Side-chain changes in a minibinder against a luciferase-like domain-containing protein

The target was a luciferase-like domain-containing protein, possibly a single domain of it.

Target sequence: MDSPGLPKPAQSKVPVLIGGQGATRTPRLAARYADEFNMPFASPEDSERQFGRVREAAEAIGRKGDDLVYSNALVVCVGKDDAEVARRAAAIGREVAELKENGLAGSPAEVVEKIGRYAEAGASRLYLQMLDLNDLDHLELISSQVQAQLG

Starting binder sequence: MEKFTIEFVGGLLTAKDADGNRLMSAAHPLDDDIVRVYVLRKSGVPVYDIPKEDAPDPDYDFLIFRLDIN

This is the structural model for those sequences.
Amino acid sequence: MDSPGLPKPAQSKVPVLIGGQGATRTPRLAARYADEFNMPFASPEDSERQFGRVREAAEAIGRKGDDLVYSNALVVCVGKDDAEVARRAAAIGREVAELKENGLAGSPAEVVEKIGRYAEAGASRLYLQMLDLNDLDHLELISSQVQAQLG
Amino acid sequence: MEKFTIEFVGGLLTAKDADGNRLMSAAHPLDDDIVRVYVLRKSGVPVYDIPKEDAPDPDYDFLIFRLDIN
Repeated sequence: MDSPGLPKPAQSKVPVLIGGQGATRTPRLAARYADEFNMPFASPEDSERQFGRVREAAEAIGRKGDDLVYSNALVVCVGKDDAEVARRAAAIGREVAELKENGLAGSPAEVVEKIGRYAEAGASRLYLQMLDLNDLDHLELISSQVQAQLG
Repeated sequence: MEKFTIEFVGGLLTAKDADGNRLMSAAHPLDDDIVRVYVLRKSGVPVYDIPKEDAPDPDYDFLIFRLDIN
């Protein structure tokens, strides 16, 4: 309880989210206590391995691995061409190559394809982070070319 | 007039249209009194400035949009 006087929500509908890249403690804690496990800023391949660890930890204590929601957090730089992608990455102080590995960077089609790779890795939810609050054109591009392709 | 419902998951504002379809959305505190809400639509990104008491205040320096897949 972060505020005195509020009822303790022992039976609350608020989901517990646990996340992290640690190989041992974090999967055990997520399996025991979490409704959602988040793998932050990692490739689909690393995410698949980490989701597997959480599933194994859950099954070791009699919980179904699919009882949890699996998700990623990803920094996003989408552009109509490589120059736009590079400009957006530079504006937020990030390397395009790093975002292509551990985030979402590229054309709308490349980003949609990589989102599919996270789904294949076991994610059902992504938290897309846009670090440039002034770039409304970027948000429009994501809405019209990425979100629209995912249905 | 379009209506959406608000849901907080991990500090994120989530919007759904009148038919219950999820719209990608985010909220960001603009100042102590105003929260700026972004809703991603195919035709653009409408922006709404609403009083803080009408929207939960996410504690972020950036926009986070929840995308459900599968």

All structures and effects on binding described here were computed, and none was tested by experiment.

1. The first candidate combined Y38K and L40V and was far inferior to the starting design by the score. Binder Tyr38 had rested against target Leu136 and Leu139, and binder Leu40 against target Ser143. The candidate could not be placed reliably. A charge beside the leucines and a shorter neighboring side chain may both have been costly, and the starting design remained the baseline.

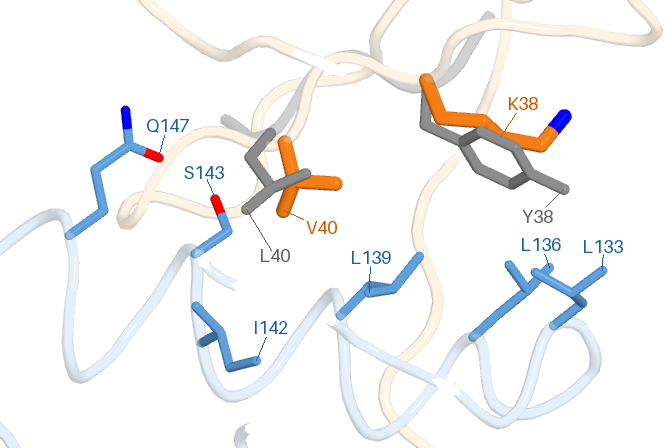
Y38K and L40V overlaid on the earlier pose near target Leu136, Leu139 and Ser143, with old side chains gray, new ones orange and target residues blue. Here and below, any dashes link polar atoms that lie close in one sampled model; the description keeps to bonds found in a majority of the models.

2. R41T was predicted to stabilize the complex and entered the baseline. Arginine and threonine made the same backbone hydrogen bond to target Ser143, while binder Leu63 lost its contact with target Leu139. The contacts did not explain the gain.

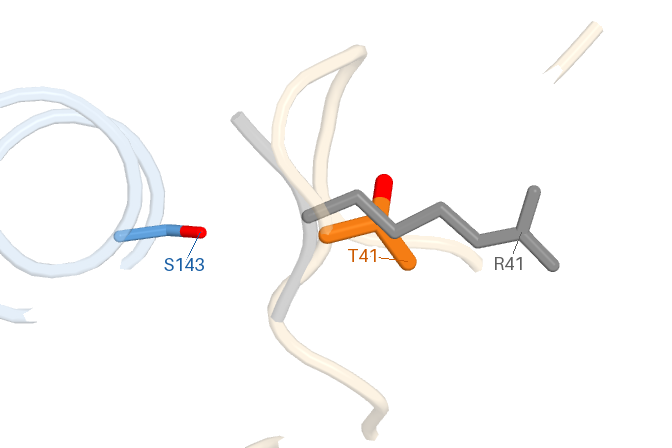
R41T beside target Ser143.

3. Together, Y38L, R66F and N70A were predicted to destabilize the complex greatly. In the baseline, binder Tyr38 lay against target Leu136 and Leu139, binder Arg66 against target Arg125 and Tyr127, and binder Asn70 grazed target Ser124. No dependable binding mode emerged, so the loss could not be traced to any one change.

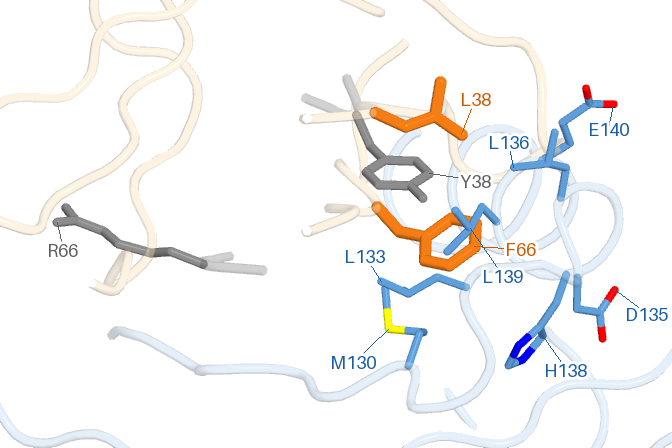
Y38L and R66F overlaid on the earlier pose, with target Leu133, Leu136 and Leu139 among the residues drawn.

4. The candidate carrying M24F, R66Y and L67Y was far inferior by the score, and its position on the target was uncertain. Binder Met24 had contacted target Gln147, and binder Arg66 target Arg125 and Tyr127. Binder Leu67 had nestled among target Leu126, Leu128 and Leu150, where a larger, partly polar tyrosine may have fitted poorly, although that change was not isolated.

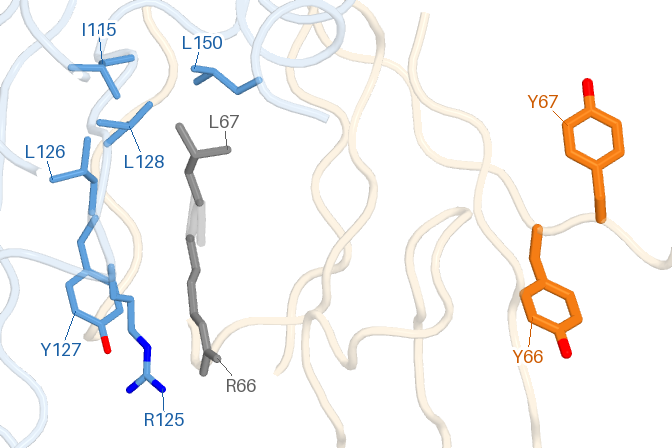
R66Y and L67Y overlaid on the earlier pose near target Arg125, Leu126, Tyr127 and Leu128.

5. P46E with F62M was superior by the score, and both changes were carried forward. Binder position 46 had no persistent target contact before or after. Binder Met62 kept the phenylalanine's contact with target Leu131 and also reached target Gln129, while binder Leu40 gained contact with target Ile142. The flexible methionine may have fitted better, but the credit belonged to the pair.

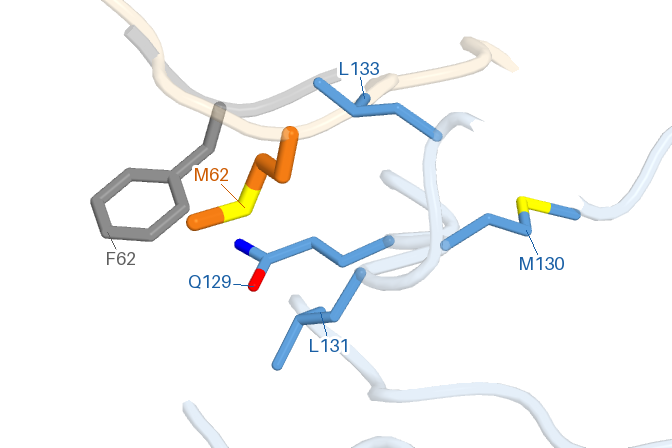
F62M near target Gln129, Met130, Leu131 and Leu133.

6. F65A and D68W were predicted to destabilize the complex. Binder Phe65 had paired its backbone with target Leu128 and laid its ring against target Met130 and Leu139, whereas alanine only brushed the target strand. Tryptophan also abolished the salt bridge from binder Asp68 to target Arg125. Either loss could have accounted for the result, and neither change was kept.

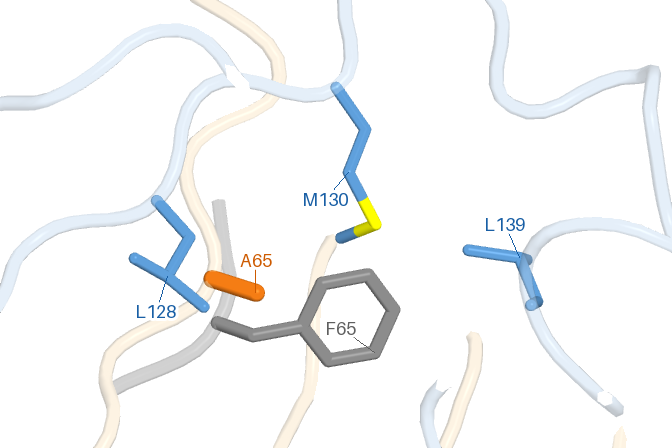
F65A near target Leu128, Met130 and Leu139.

7. Pairing M24K with F65L gave a candidate far inferior by the score. Binder Lys24 lost the methionine's contacts with target Ile142 and Gln147. Binder Leu65 retained the backbone bond to target Leu128 but lay against target Gln147 instead of Met130 and Leu139. The binder moved, and its Tyr38 and Leu40 also lost contacts, suggesting that the replaced side chains had helped to seat it.

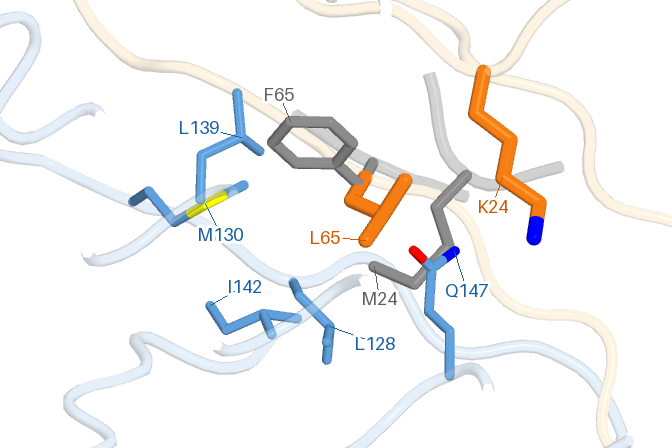
M24K and F65L near target Leu128, Met130, Leu139, Ile142 and Gln147.

8. N70D alone was predicted to destabilize the complex severely. Binder Asn70 had hydrogen-bonded to the backbone of target Ala123, and the candidate had no reliable placement. Aspartate lacks asparagine's side-chain hydrogen-bond donor and adds negative charge at the chain end, either of which may have mattered.

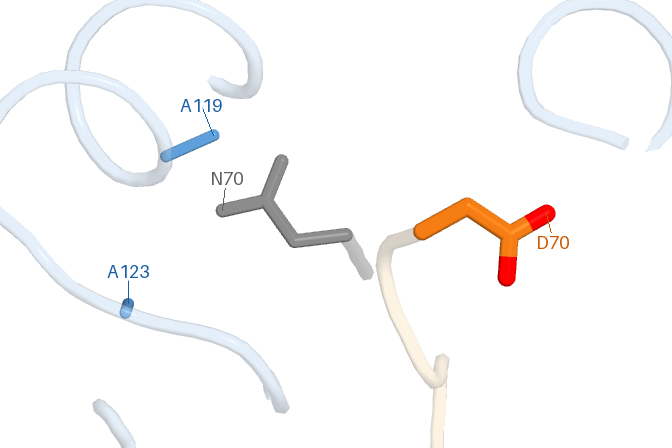
N70D near target Ala119 and Ala123.

9. The combination of L40A, M62W and L67V was far inferior by the score and yielded no trustworthy arrangement. Binder Leu40 had contacted target Ile142 and Ser143, binder Met62 target Gln129 and Leu131, and binder Leu67 target Ile115, Leu126, Leu128 and Leu150. Shortening both leucines plausibly left nonpolar surface uncovered, though the bulky tryptophan may also have contributed.

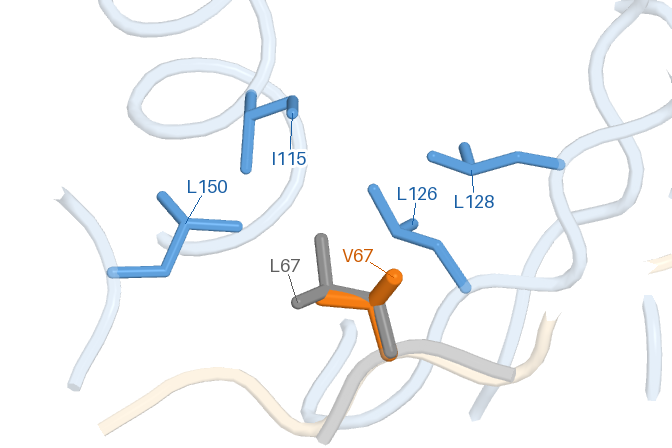
L67V among target Ile115, Leu126, Leu128 and Leu150.

10. L12E, H28Q and D61N were jointly predicted to stabilize the complex, and all joined the baseline. Binder Gln28 lay against target Leu133 as histidine had, while binder Glu12 and Asn61 made no lasting contact. Binder Tyr38 and Phe65 now also reached target Leu133, although binder Met62 lost its contacts and binder Leu63 its backbone bond to target Met130. Better burial of target Leu133 may have outweighed these losses, but no single change could be credited.

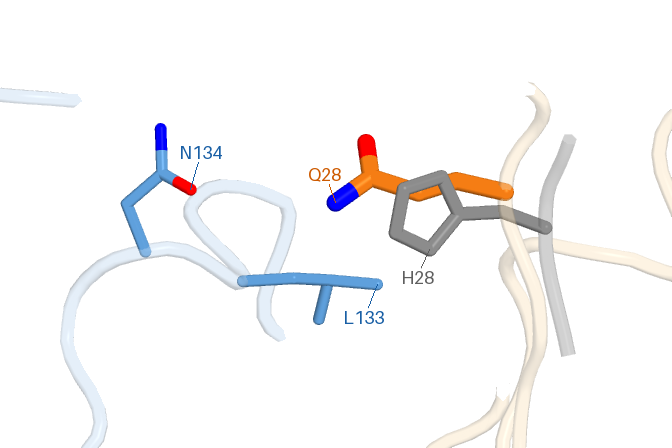
H28Q beside target Leu133 and Asn134.

11. By the score, L40F was inferior to the new baseline. The ring kept the leucine's contacts with target Ile142 and Ser143 and extended to target Met130 and Leu139. However, the backbone hydrogen bond to target Gln147 disappeared, and binder Phe65 lost contact with target Leu139. The larger side chain may have competed for space already occupied.

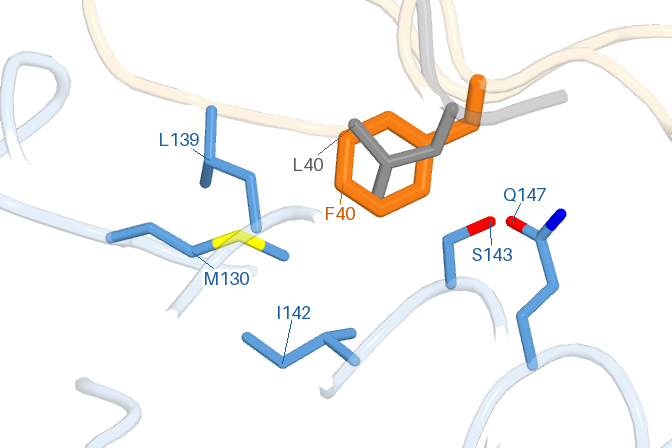
L40F among target Met130, Leu139, Ile142, Ser143 and Gln147.

12. F65Y combined with L67S was predicted to destabilize the complex. The binder's last strand slipped by two residues: its Tyr65 took the former place of its Leu67, against target Leu126 and Leu150, and its Ser67 paired with target Ser124. Binder Ile69 lost contact with target Ile115 and Ala119. The slip suggested that this hydrophobic patch preferred a large side chain to serine.

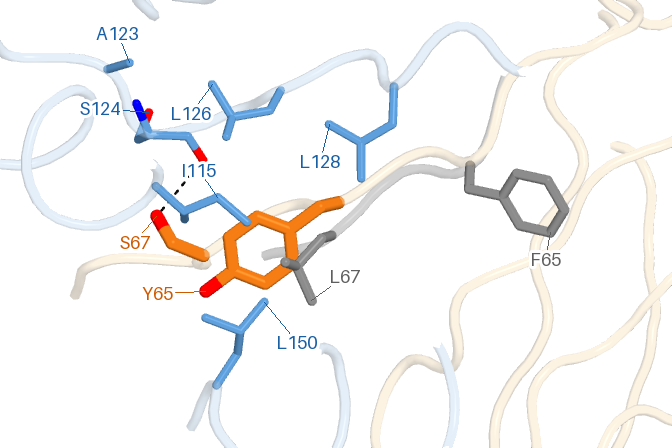
F65Y and L67S, with the old binder overlaid on the new pose, near target Ile115, Ser124, Leu126 and Leu150.

13. G10N left the score essentially unchanged, and the baseline was retained. Binder Gly10 sat in a loop with no regular target contact, and asparagine only skimmed target Val14, consistent with a peripheral position.

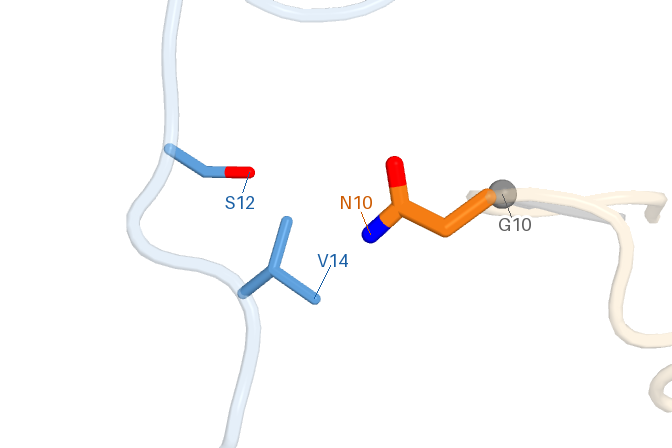
G10N near target Ser12 and Val14.

14. The single change R66W was inferior by the score. Tryptophan lay against target Arg125 and Tyr127 as arginine had, and it removed the close approach of two positive charges. The contacts therefore did not explain the loss, although the earlier candidates with aromatic residues here had also fared poorly.

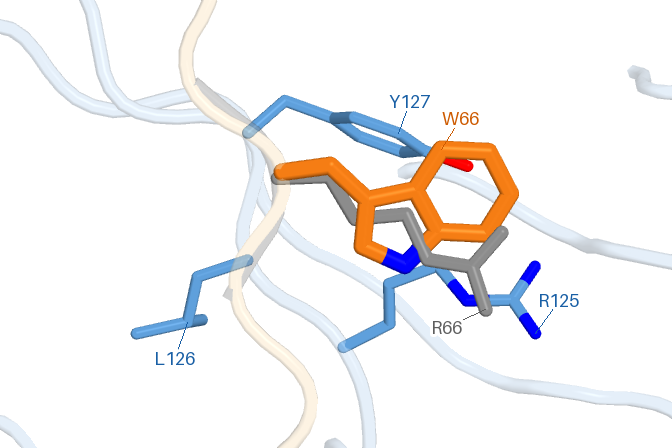
R66W beside target Arg125, Leu126 and Tyr127.

15. L67D with I69F was predicted to destabilize the complex greatly. Binder Asp67 gave up the leucine's hydrophobic contacts and its backbone pairing with target Leu126. Binder Phe69 touched the same residues as isoleucine but lost its backbone bond to target Ser124. The binder shifted, separating its Phe65 from target Met130 and Leu133. A charge facing the leucine-rich patch was the likeliest cause, though it was not tested alone.

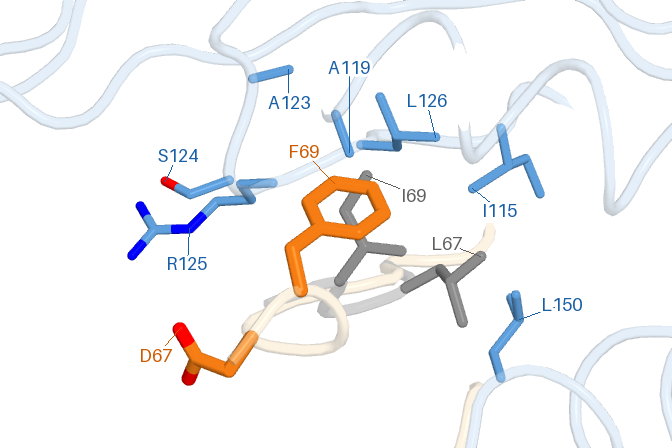
L67D and I69F near target Ile115, Ala119, Ser124, Leu126 and Leu150.

16. The candidate with M24L and L63D was superior by the score and became the baseline. Binder Leu24 preserved the methionine's contact and backbone hydrogen bond with target Gln147. Binder Asp63 only grazed target Leu133, against which leucine had rested, and binder Leu67 regained contact with target Ile115. Closer seating of that strand may have helped, but the two changes were not separated.

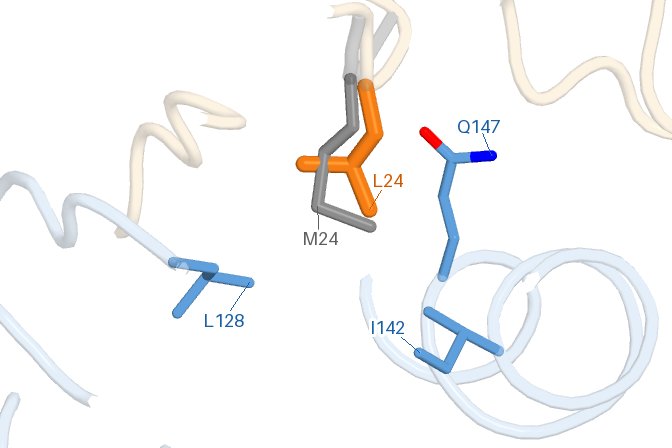
M24L near target Leu128, Ile142 and Gln147.

17. L24P and V45I together were inferior by the score. Binder Pro24 still touched target Gln147 but lost the backbone hydrogen bond, possibly because proline has no amide hydrogen. Binder Ile45 kept the valine's contacts with target Leu139 and Glu140 and added a backbone bond to target Ser143. Despite further new contacts, binder Leu40 parted from target Ile142, and binder Leu67 from target Ile115.

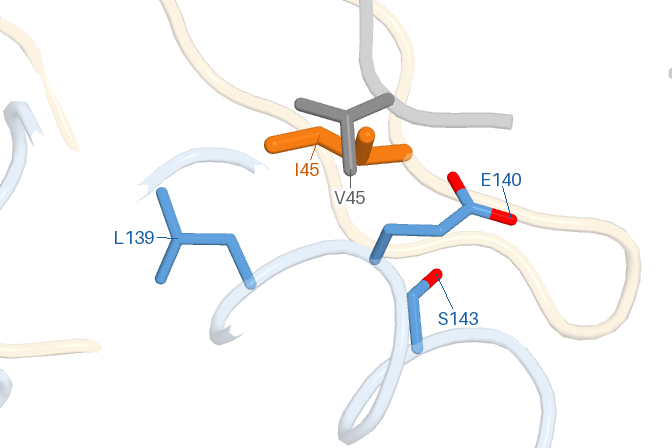
V45I near target Leu139, Glu140 and Ser143.

The best design was candidate 16, which carried L12E, M24L, H28Q, R41T, P46E, D61N, F62M and L63D and was far superior to the starting design by the score.

Final binder sequence: MEKFTIEFVGGELTAKDADGNRLLSAAQPLDDDIVRVYVLTKSGVEVYDIPKEDAPDPDYNMDIFRLDIN

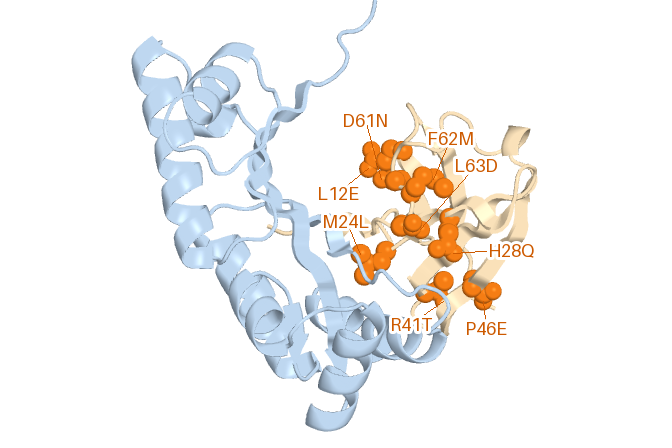
The final complex, with the target pale blue, the binder pale orange and side chains that differ from the start as orange spheres.

Overall, the predictions favored a binder whose last strand paired through its backbone with target residues Ser124 to Leu128 and presented alternating hydrophobic side chains. These were phenylalanine at binder position 65 against target Met130 and Leu133, leucine at 67 against target Ile115, Leu126, Leu128 and Leu150, and isoleucine at 69 near target Ala119. Between them, binder Arg66 lay against target Tyr127, and binder Asp68 formed a salt bridge with target Arg125.

Against the target's helical surface from Leu136 to Gln147, the favored binder placed aromatic Tyr38 and aliphatic Leu24, Leu40 and Val45, supported by backbone hydrogen bonds that included one from its Thr41. New acidic residues were accommodated at the margins, at binder positions 12, 46 and 63. Single changes argued against phenylalanine at binder position 40, tryptophan at 66 and aspartate at 70. With less certainty, combined changes argued against replacing binder Tyr38, shrinking the side chain at 65, putting smaller or polar residues at 67, and introducing lysine or proline at 24.